The target was a protein from Actinomycetota containing a D-isomer specific 2-hydroxyacid dehydrogenase catalytic domain. Its site was a patch of helices and loops, with a neighbouring strand, rich in alanine and valine and dotted with acidic residues.

Target sequence: MSVVAYAPDLIDRSKLSAAAPELRFVNRPGDLAAAAVGAELVVVDLARPGVLEVLAEVTAVARVIGFGSHVDRATLEQADAAGCEAMPRSQFFRSLGELLSP

Starting nanobody sequence: EVQVVESGGGLVQPGGSLRLSCAASGFTSGIRETSMAWYRQAPGNQHERVAIILGESKALYPDSVKGRFTISRDNAKNTGYLQMNSLKSEDTAVYYCARRVMRRSKGPPYDYWGQGTQVTVSS

Backbone model:
Amino acid sequence: MSVVAYAPDLIDRSKLSAAAPELRFVNRPGDLAAAAVGAELVVVDLARPGVLEVLAEVTAVARVIGFGSHVDRATLEQADAAGCEAMPRSQFFRSLGELLSP
Amino acid sequence: EVQVVESGGGLVQPGGSLRLSCAASGFTSGIRETSMAWYRQAPGNQHERVAIILGESKALYPDSVKGRFTISRDNAKNTGYLQMNSLKSEDTAVYYCARRVMRRSKGPPYDYWGQGTQVTVSS
């Protein structure tokens, strides 16, 4: 499965790389839609500036899973409204192998 | 029921051109199209997306077809197109159109696919 991610946290990147060794990272939210052209799945850290603003464009290109704080319901709801599969951070990383598996 | 139908495939010599069409019908209220894409699949290979158009005019292409393929749409006819120029033997495949929609009450975006149209590039 080809996966593209925007997740600047180094620990998060390590976990993502372990689950999907061929996963590619982008450095800016604005690069996600173009990078998603060849991807089956896009993963985003919803807590980062600029991510919510690009979600509608990215979800038009690919399936998008986003993780964020379980107490930030506004962010999770906004991401969901843009077509992103939004979930709490703990749920995402607990399910990581299943979510990134083909 | 949303229906997607591709047409315009055929046999063409290398260097030639074809224009594929993607007609759609059956969109109901509560469904909003967010993109249209063309995919291709050759025997023994996985599906490859070769063009996508977002909203009204933003088109994206992989390097393998950039400069040769152009995606467009005519919203009045609910039809999209793929203009394929400078065709090569490696472009031989079944070409599929996918229409991506938002169905808020039914989860994340969903794709409606056509049955495919064969493109063969051979001398």

Residues were numbered sequentially along each chain, not by an antibody scheme. All structures and effects on binding were computed, so they are plausible estimates rather than measurements.

In the starting model, binder Ser35, Arg49 and Arg100 hydrogen-bonded to the target backbone. Binder Ile52, Leu54 and Leu60 covered target Val37, Ala60 and Val61, while binder Lys58 formed a salt bridge with target Glu57. The CDR3 loop reached target Gly83 and Glu85. Each candidate was made from, and compared with, the best design so far, called the reference.

The first candidate swapped arginine 100 to phenylalanine and methionine 102 to glutamine, and came out far behind in the prediction. Arg100 had hydrogen-bonded to the backbone of target Thr59 and Ala62, and Met102 had rested on target Gly83. Phenylalanine cannot donate those bonds, which may explain why no reliable pose emerged.

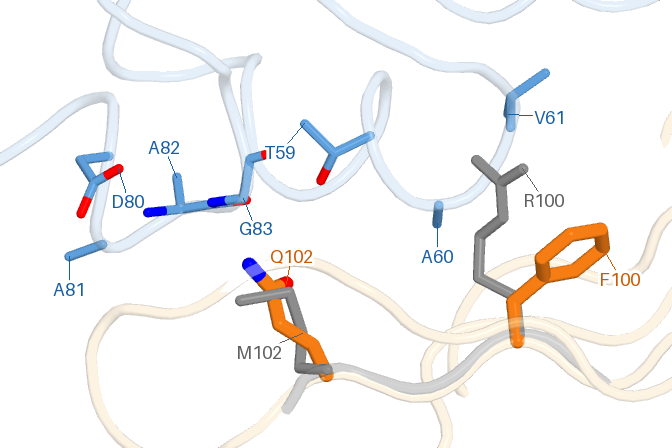
Arginine 100 to phenylalanine and methionine 102 to glutamine, overlaid on the reference pose near target Thr59, Ala60 and Gly83, with old side chains gray, new ones orange and target residues blue. These views use one predicted model apiece and draw its polar contacts as dashes; some don't hold up in repeat predictions, and the text doesn't count them.

Swapping serine 35 to arginine and arginine 104 to tyrosine was predicted to weaken binding greatly. Ser35 had sat against target Ala60 and bonded to its backbone, whereas Arg104 had no stable partner. The candidate could not be placed confidently, perhaps because arginine was too large for the serine's space.

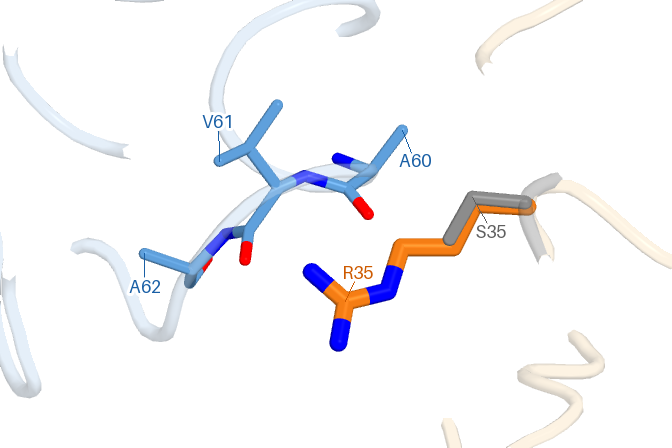
Serine 35 to arginine, overlaid on the reference pose beside target Ala60, Val61 and Ala62.

With arginine 103 to aspartate and arginine 104 to serine, the next candidate fell far behind in the prediction. Neither arginine had touched the target consistently, so contacts did not explain the uncertain pose. A less positive loop may have suited the acidic surface poorly.

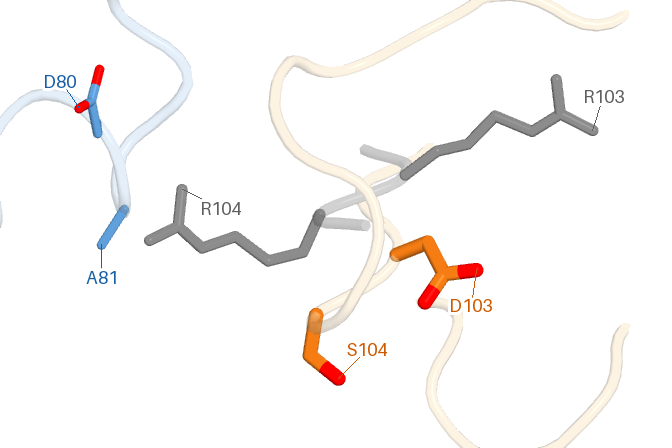
Arginine 103 to aspartate and arginine 104 to serine, near target Asp80 and Ala81.

Isoleucine 52 to arginine and leucine 54 to tyrosine were together predicted to impair binding severely. Both original residues had lain against target Val61, and Leu54 also met target Glu57 and Ala60. No dependable pose was found, suggesting that this largely nonpolar patch accepted added charge or bulk poorly.

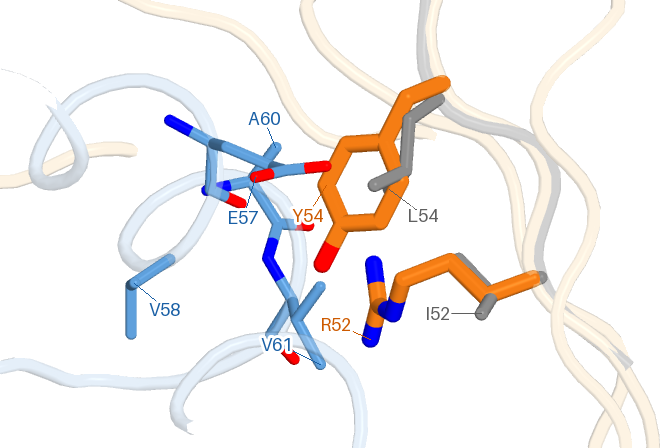
Isoleucine 52 to arginine and leucine 54 to tyrosine, overlaid on the reference pose by target Glu57, Ala60 and Val61.

A candidate carrying arginine 103 to tyrosine and serine 105 to arginine came out behind in the prediction. Its placement was uncertain, and since neither original residue had a steady target partner, the contacts offered no explanation.

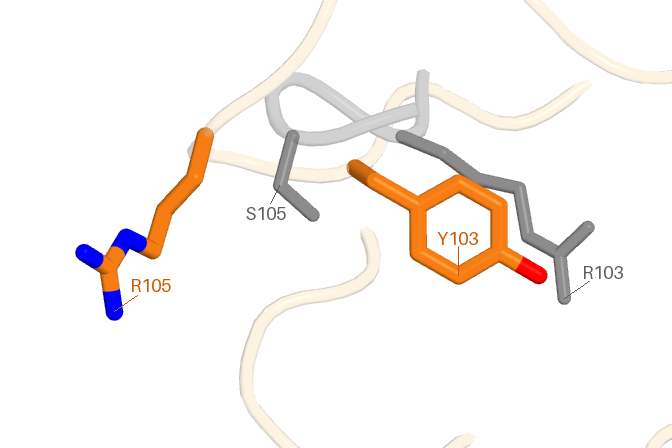
Arginine 103 to tyrosine and serine 105 to arginine, with no target residue close enough to draw.

Swapping threonine 34 to isoleucine and leucine 54 to isoleucine was predicted to strengthen binding greatly. Thr34 had only grazed target Ala60, whereas Ile34 packed against it, plausibly a better match for alanine's methyl group. Ile54 kept target Ala60 and Val61 but no longer reached Glu57. Binder Leu60 and Met102 gained contact with target Ala33 and Ala82, respectively, while binder Arg100 stopped packing against target Ala62. Neither swap was tested alone, and both entered the new reference.

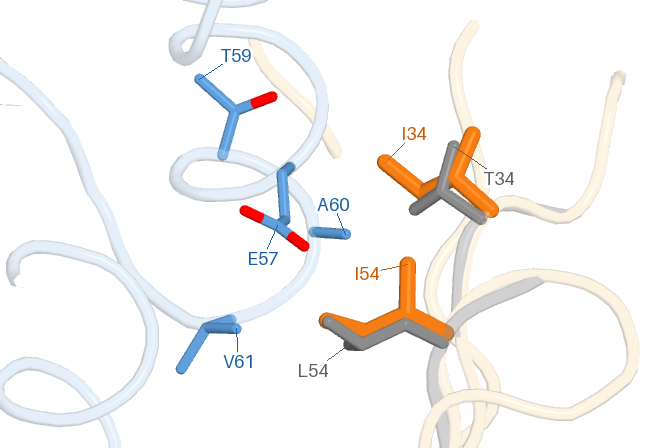
Threonine 34 to isoleucine and leucine 54 to isoleucine, beside target Glu57, Ala60 and Val61.

Isoleucine 34 to tyrosine, paired with lysine 58 to arginine, came out far behind in the prediction. The reference had Ile34 on target Ala60 and Lys58 salt-bridged to target Glu57, but the candidate had no trustworthy pose. Because arginine kept the charge, the tyrosine's bulk seemed the likelier cause, though this was untested.

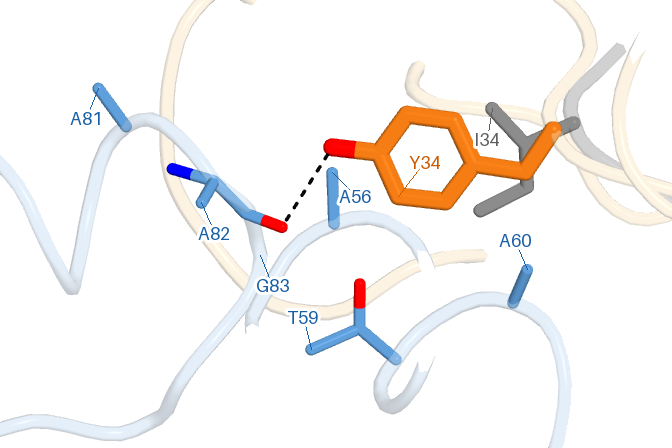
Isoleucine 34 to tyrosine, near target Thr59, Ala60 and Ala82.

Swapping lysine 106 to arginine and proline 109 to serine was predicted to weaken binding sharply. Lys106 had made no lasting contact, while Pro109 had lain on target Gly83. The pose became uncertain, possibly because serine lacked proline's nonpolar surface.

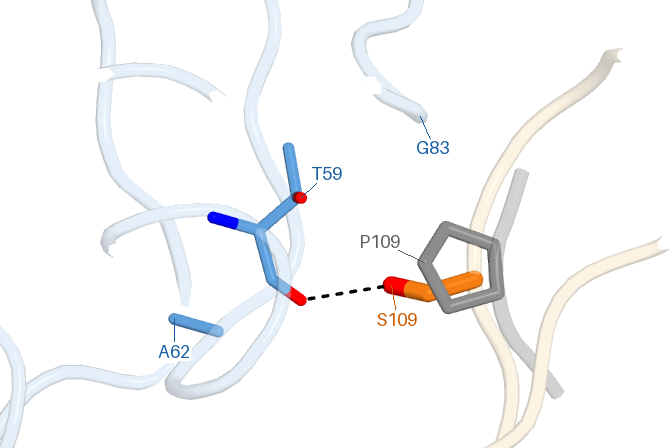
Proline 109 to serine, near target Thr59, Ala62 and Gly83.

At the same positions, lysine 106 to phenylalanine and proline 109 to glycine also finished far behind in the prediction. Glycine left no side chain to cover target Gly83 and may have loosened the loop. Again, the binder could not be placed reliably.

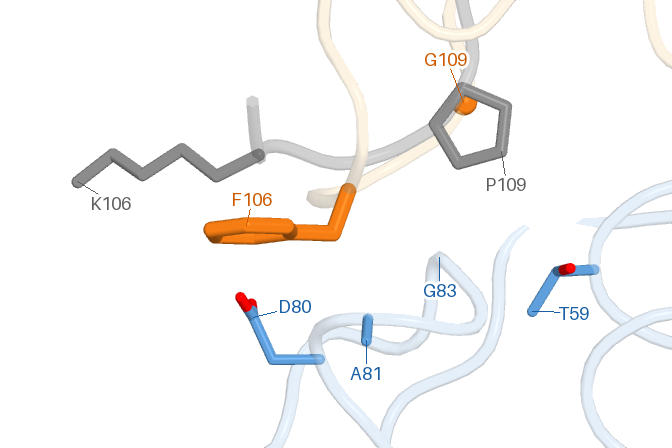
Lysine 106 to phenylalanine and proline 109 to glycine, near target Thr59, Asp80 and Gly83.

Isoleucine 34 to leucine with methionine 102 to arginine was predicted to impair binding. Leu34 still met target Ala60. Arg102 stayed on target Gly83 and traded packing against Ala82 for hydrogen bonds to the backbone of Asp80 and Ala81. Binder Arg100 and Pro109 gained packing on target Ala62 and Thr59, but binder Ile54 and Leu60 lost target Ala60 and Ala33. The new contacts apparently did not make up for the lost ones.

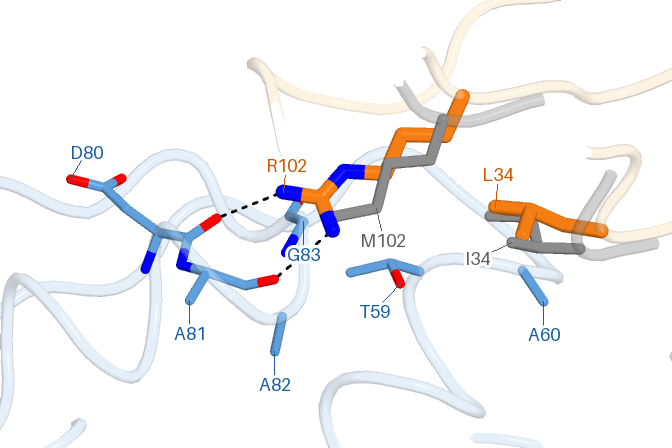
Isoleucine 34 to leucine and methionine 102 to arginine, with target Ala60, Asp80, Ala81 and Gly83.

The candidate combining isoleucine 52 to tyrosine and methionine 102 to tryptophan came out far behind in the prediction. The binder adopted a different pose. Its residue 52 left target Val61 for Glu77 and a hydrogen bond with Asp80, and its residue 102 left target Ala82 and Gly83 for Arg63 and Glu85. The large rings may not have fitted the original arrangement.

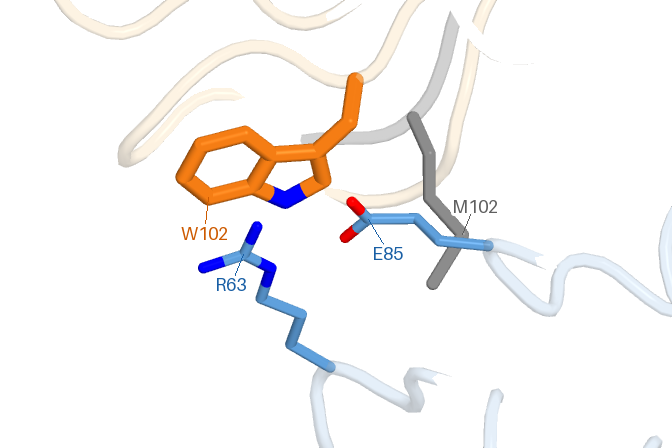
Methionine 102 to tryptophan beside target Arg63 and Glu85, with the old binder overlaid on the new pose.

Leucine 60 to tryptophan and proline 109 to leucine left predicted binding about unchanged. The pose nevertheless shifted. Binder residue 60 moved from target Ala33 and Val37 to Ala56, Glu57 and Ala60, and binder residue 109 from target Gly83 to Asp80. The new packing may have offset what was lost, but the reference was retained.

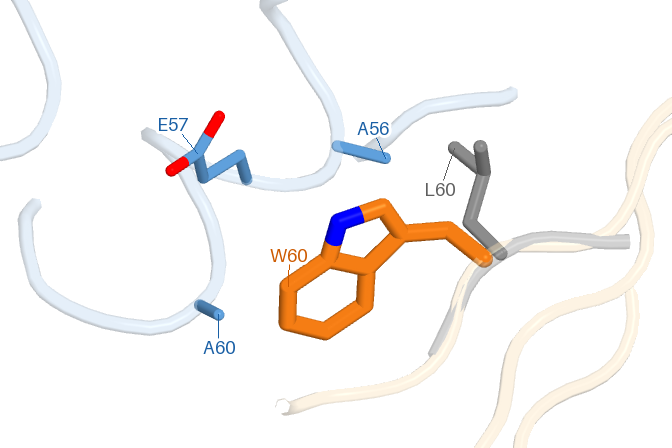
Leucine 60 to tryptophan beside target Ala56, Glu57 and Ala60, with the old binder overlaid on the new pose.

Swapping isoleucine 52 to aspartate and glycine 107 to leucine was predicted to impair binding greatly. Asp52 still touched target Val61, and binder residue 107 still had no steady partner. Binder Arg49 lost its hydrogen bond to target Val37, and binder Met102 lost target Ala82. Holding a charged carboxylate against valine was probably costly.

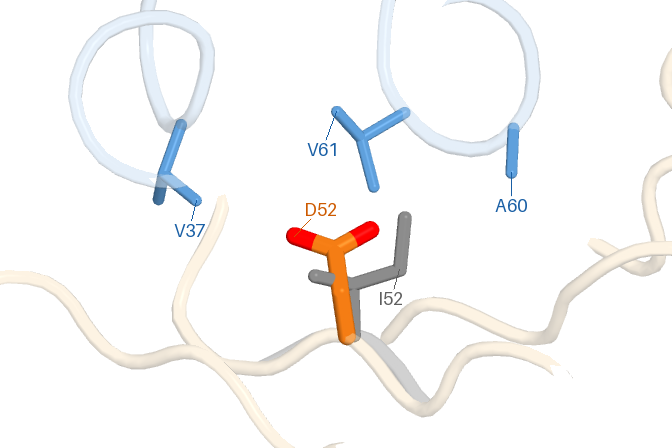
Isoleucine 52 to aspartate, near target Val37, Ala60 and Val61.

Leucine 60 to asparagine with arginine 100 to lysine trailed far behind in the prediction, with no convincing pose. Leu60 had covered target Ala33 and Val37, a poor setting for polar asparagine. Arg100 had bonded to the backbone of target Thr59 and leaned on Ala60. Lysine kept its charge but lacked its broad hydrogen-bonding group, so either swap could have been responsible.

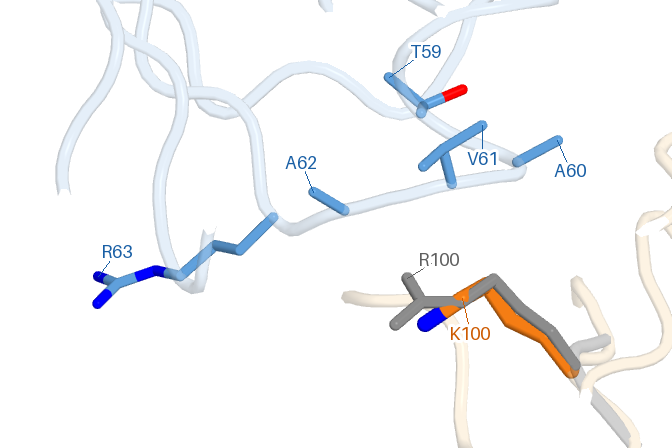
Arginine 100 to lysine, overlaid on the reference pose near target Thr59, Ala60 and Ala62.

Isoleucine 54 to leucine and serine 105 to arginine were together predicted to improve binding. The restored Leu54 reached target Glu57 as well as Ala60 and Val61, while Arg105, like the serine, made no steady contact. Binder Arg49 gained a hydrogen bond to the backbone of target Ala39, and binder Pro62 met target Val37, although binder Lys58 lost its packing on target Glu57. Both swaps were carried forward, and the result suggested that the earlier gain had not required Ile54.

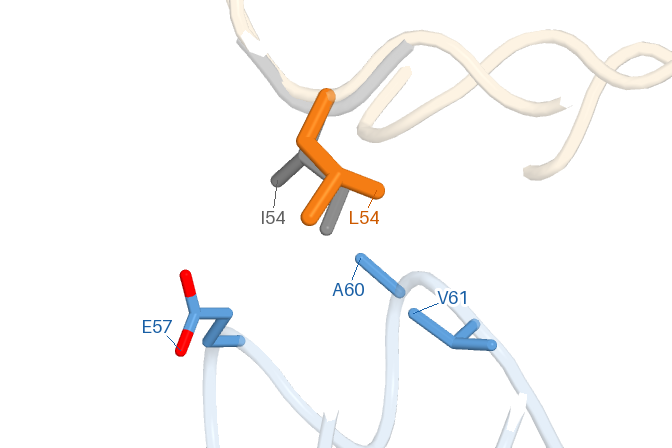
Isoleucine 54 to leucine, beside target Glu57, Ala60 and Val61.

A candidate with alanine 59 to threonine and glycine 107 to arginine came out ahead in the prediction. Where Gly107 had no stable partner, Arg107 hydrogen-bonded to the backbone of target Asp80. Binder residue 59 made no steady contact in either form. Binder Lys58 regained packing on target Glu57, and binder Leu54 lost target Val61. The arginine's reach was a plausible but unproven cause, and both swaps were kept.

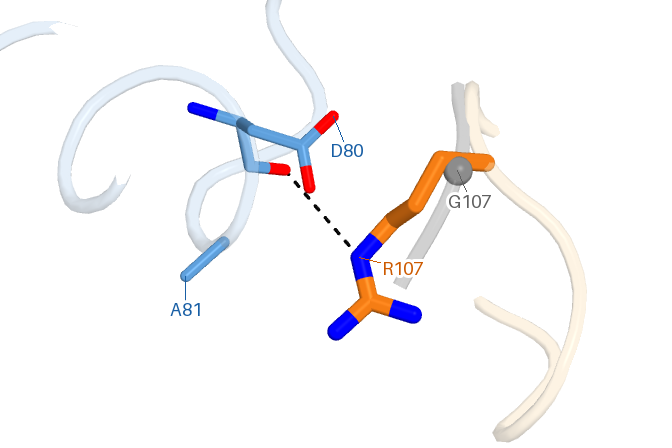
Glycine 107 to arginine, near target Asp80 and Ala81.

This candidate was the best overall, far ahead of the start in the prediction and with a confidently modelled interface. It differed from the start by Ile34, Thr59, Arg105 and Arg107.

Final nanobody sequence: EVQVVESGGGLVQPGGSLRLSCAASGFTSGIREISMAWYRQAPGNQHERVAIILGESKTLYPDSVKGRFTISRDNAKNTGYLQMNSLKSEDTAVYYCARRVMRRRKRPPYDYWGQGTQVTVSS

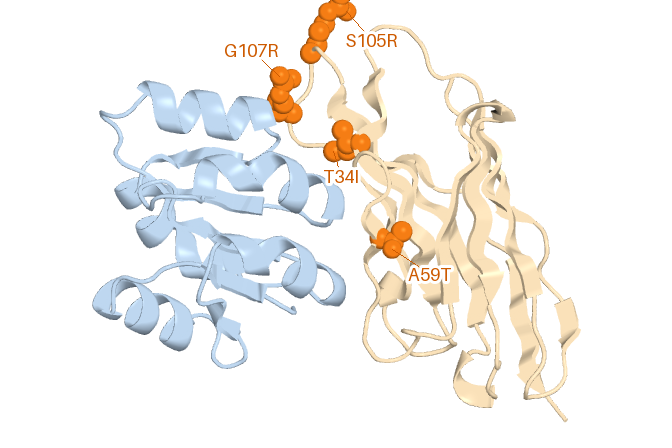
The final complex, with the target pale blue, the binder pale orange and side chains that differ from the start as orange spheres.

Overall, the predictions favored aliphatic side chains over the target's alanines and valines. Binder Ile34, Ile52 and Leu54 covered the patch at target Ala60 and Val61, and binder Leu60 covered target Ala33, Ala34 and Val37. They also favored hydrogen bonds to exposed target backbone, from a small serine at binder position 35 and long arginines at 49, 100 and 107. Binder Lys58 supplied a positive partner for target Glu57, while binder Met102, Pro108 and Pro109 laid nonpolar surface over target Gly83 and Glu85.

Because the swaps came in pairs, advice on single positions remained an inference. The predictions disfavored binders with aromatic bulk at 34, 52 or 54, charge at 52, a large residue at 35, a polar one at 60 or 102, or serine or glycine at 109. Candidates that replaced Arg100, or the nearby Arg103 or Arg104, also consistently came out behind in the prediction.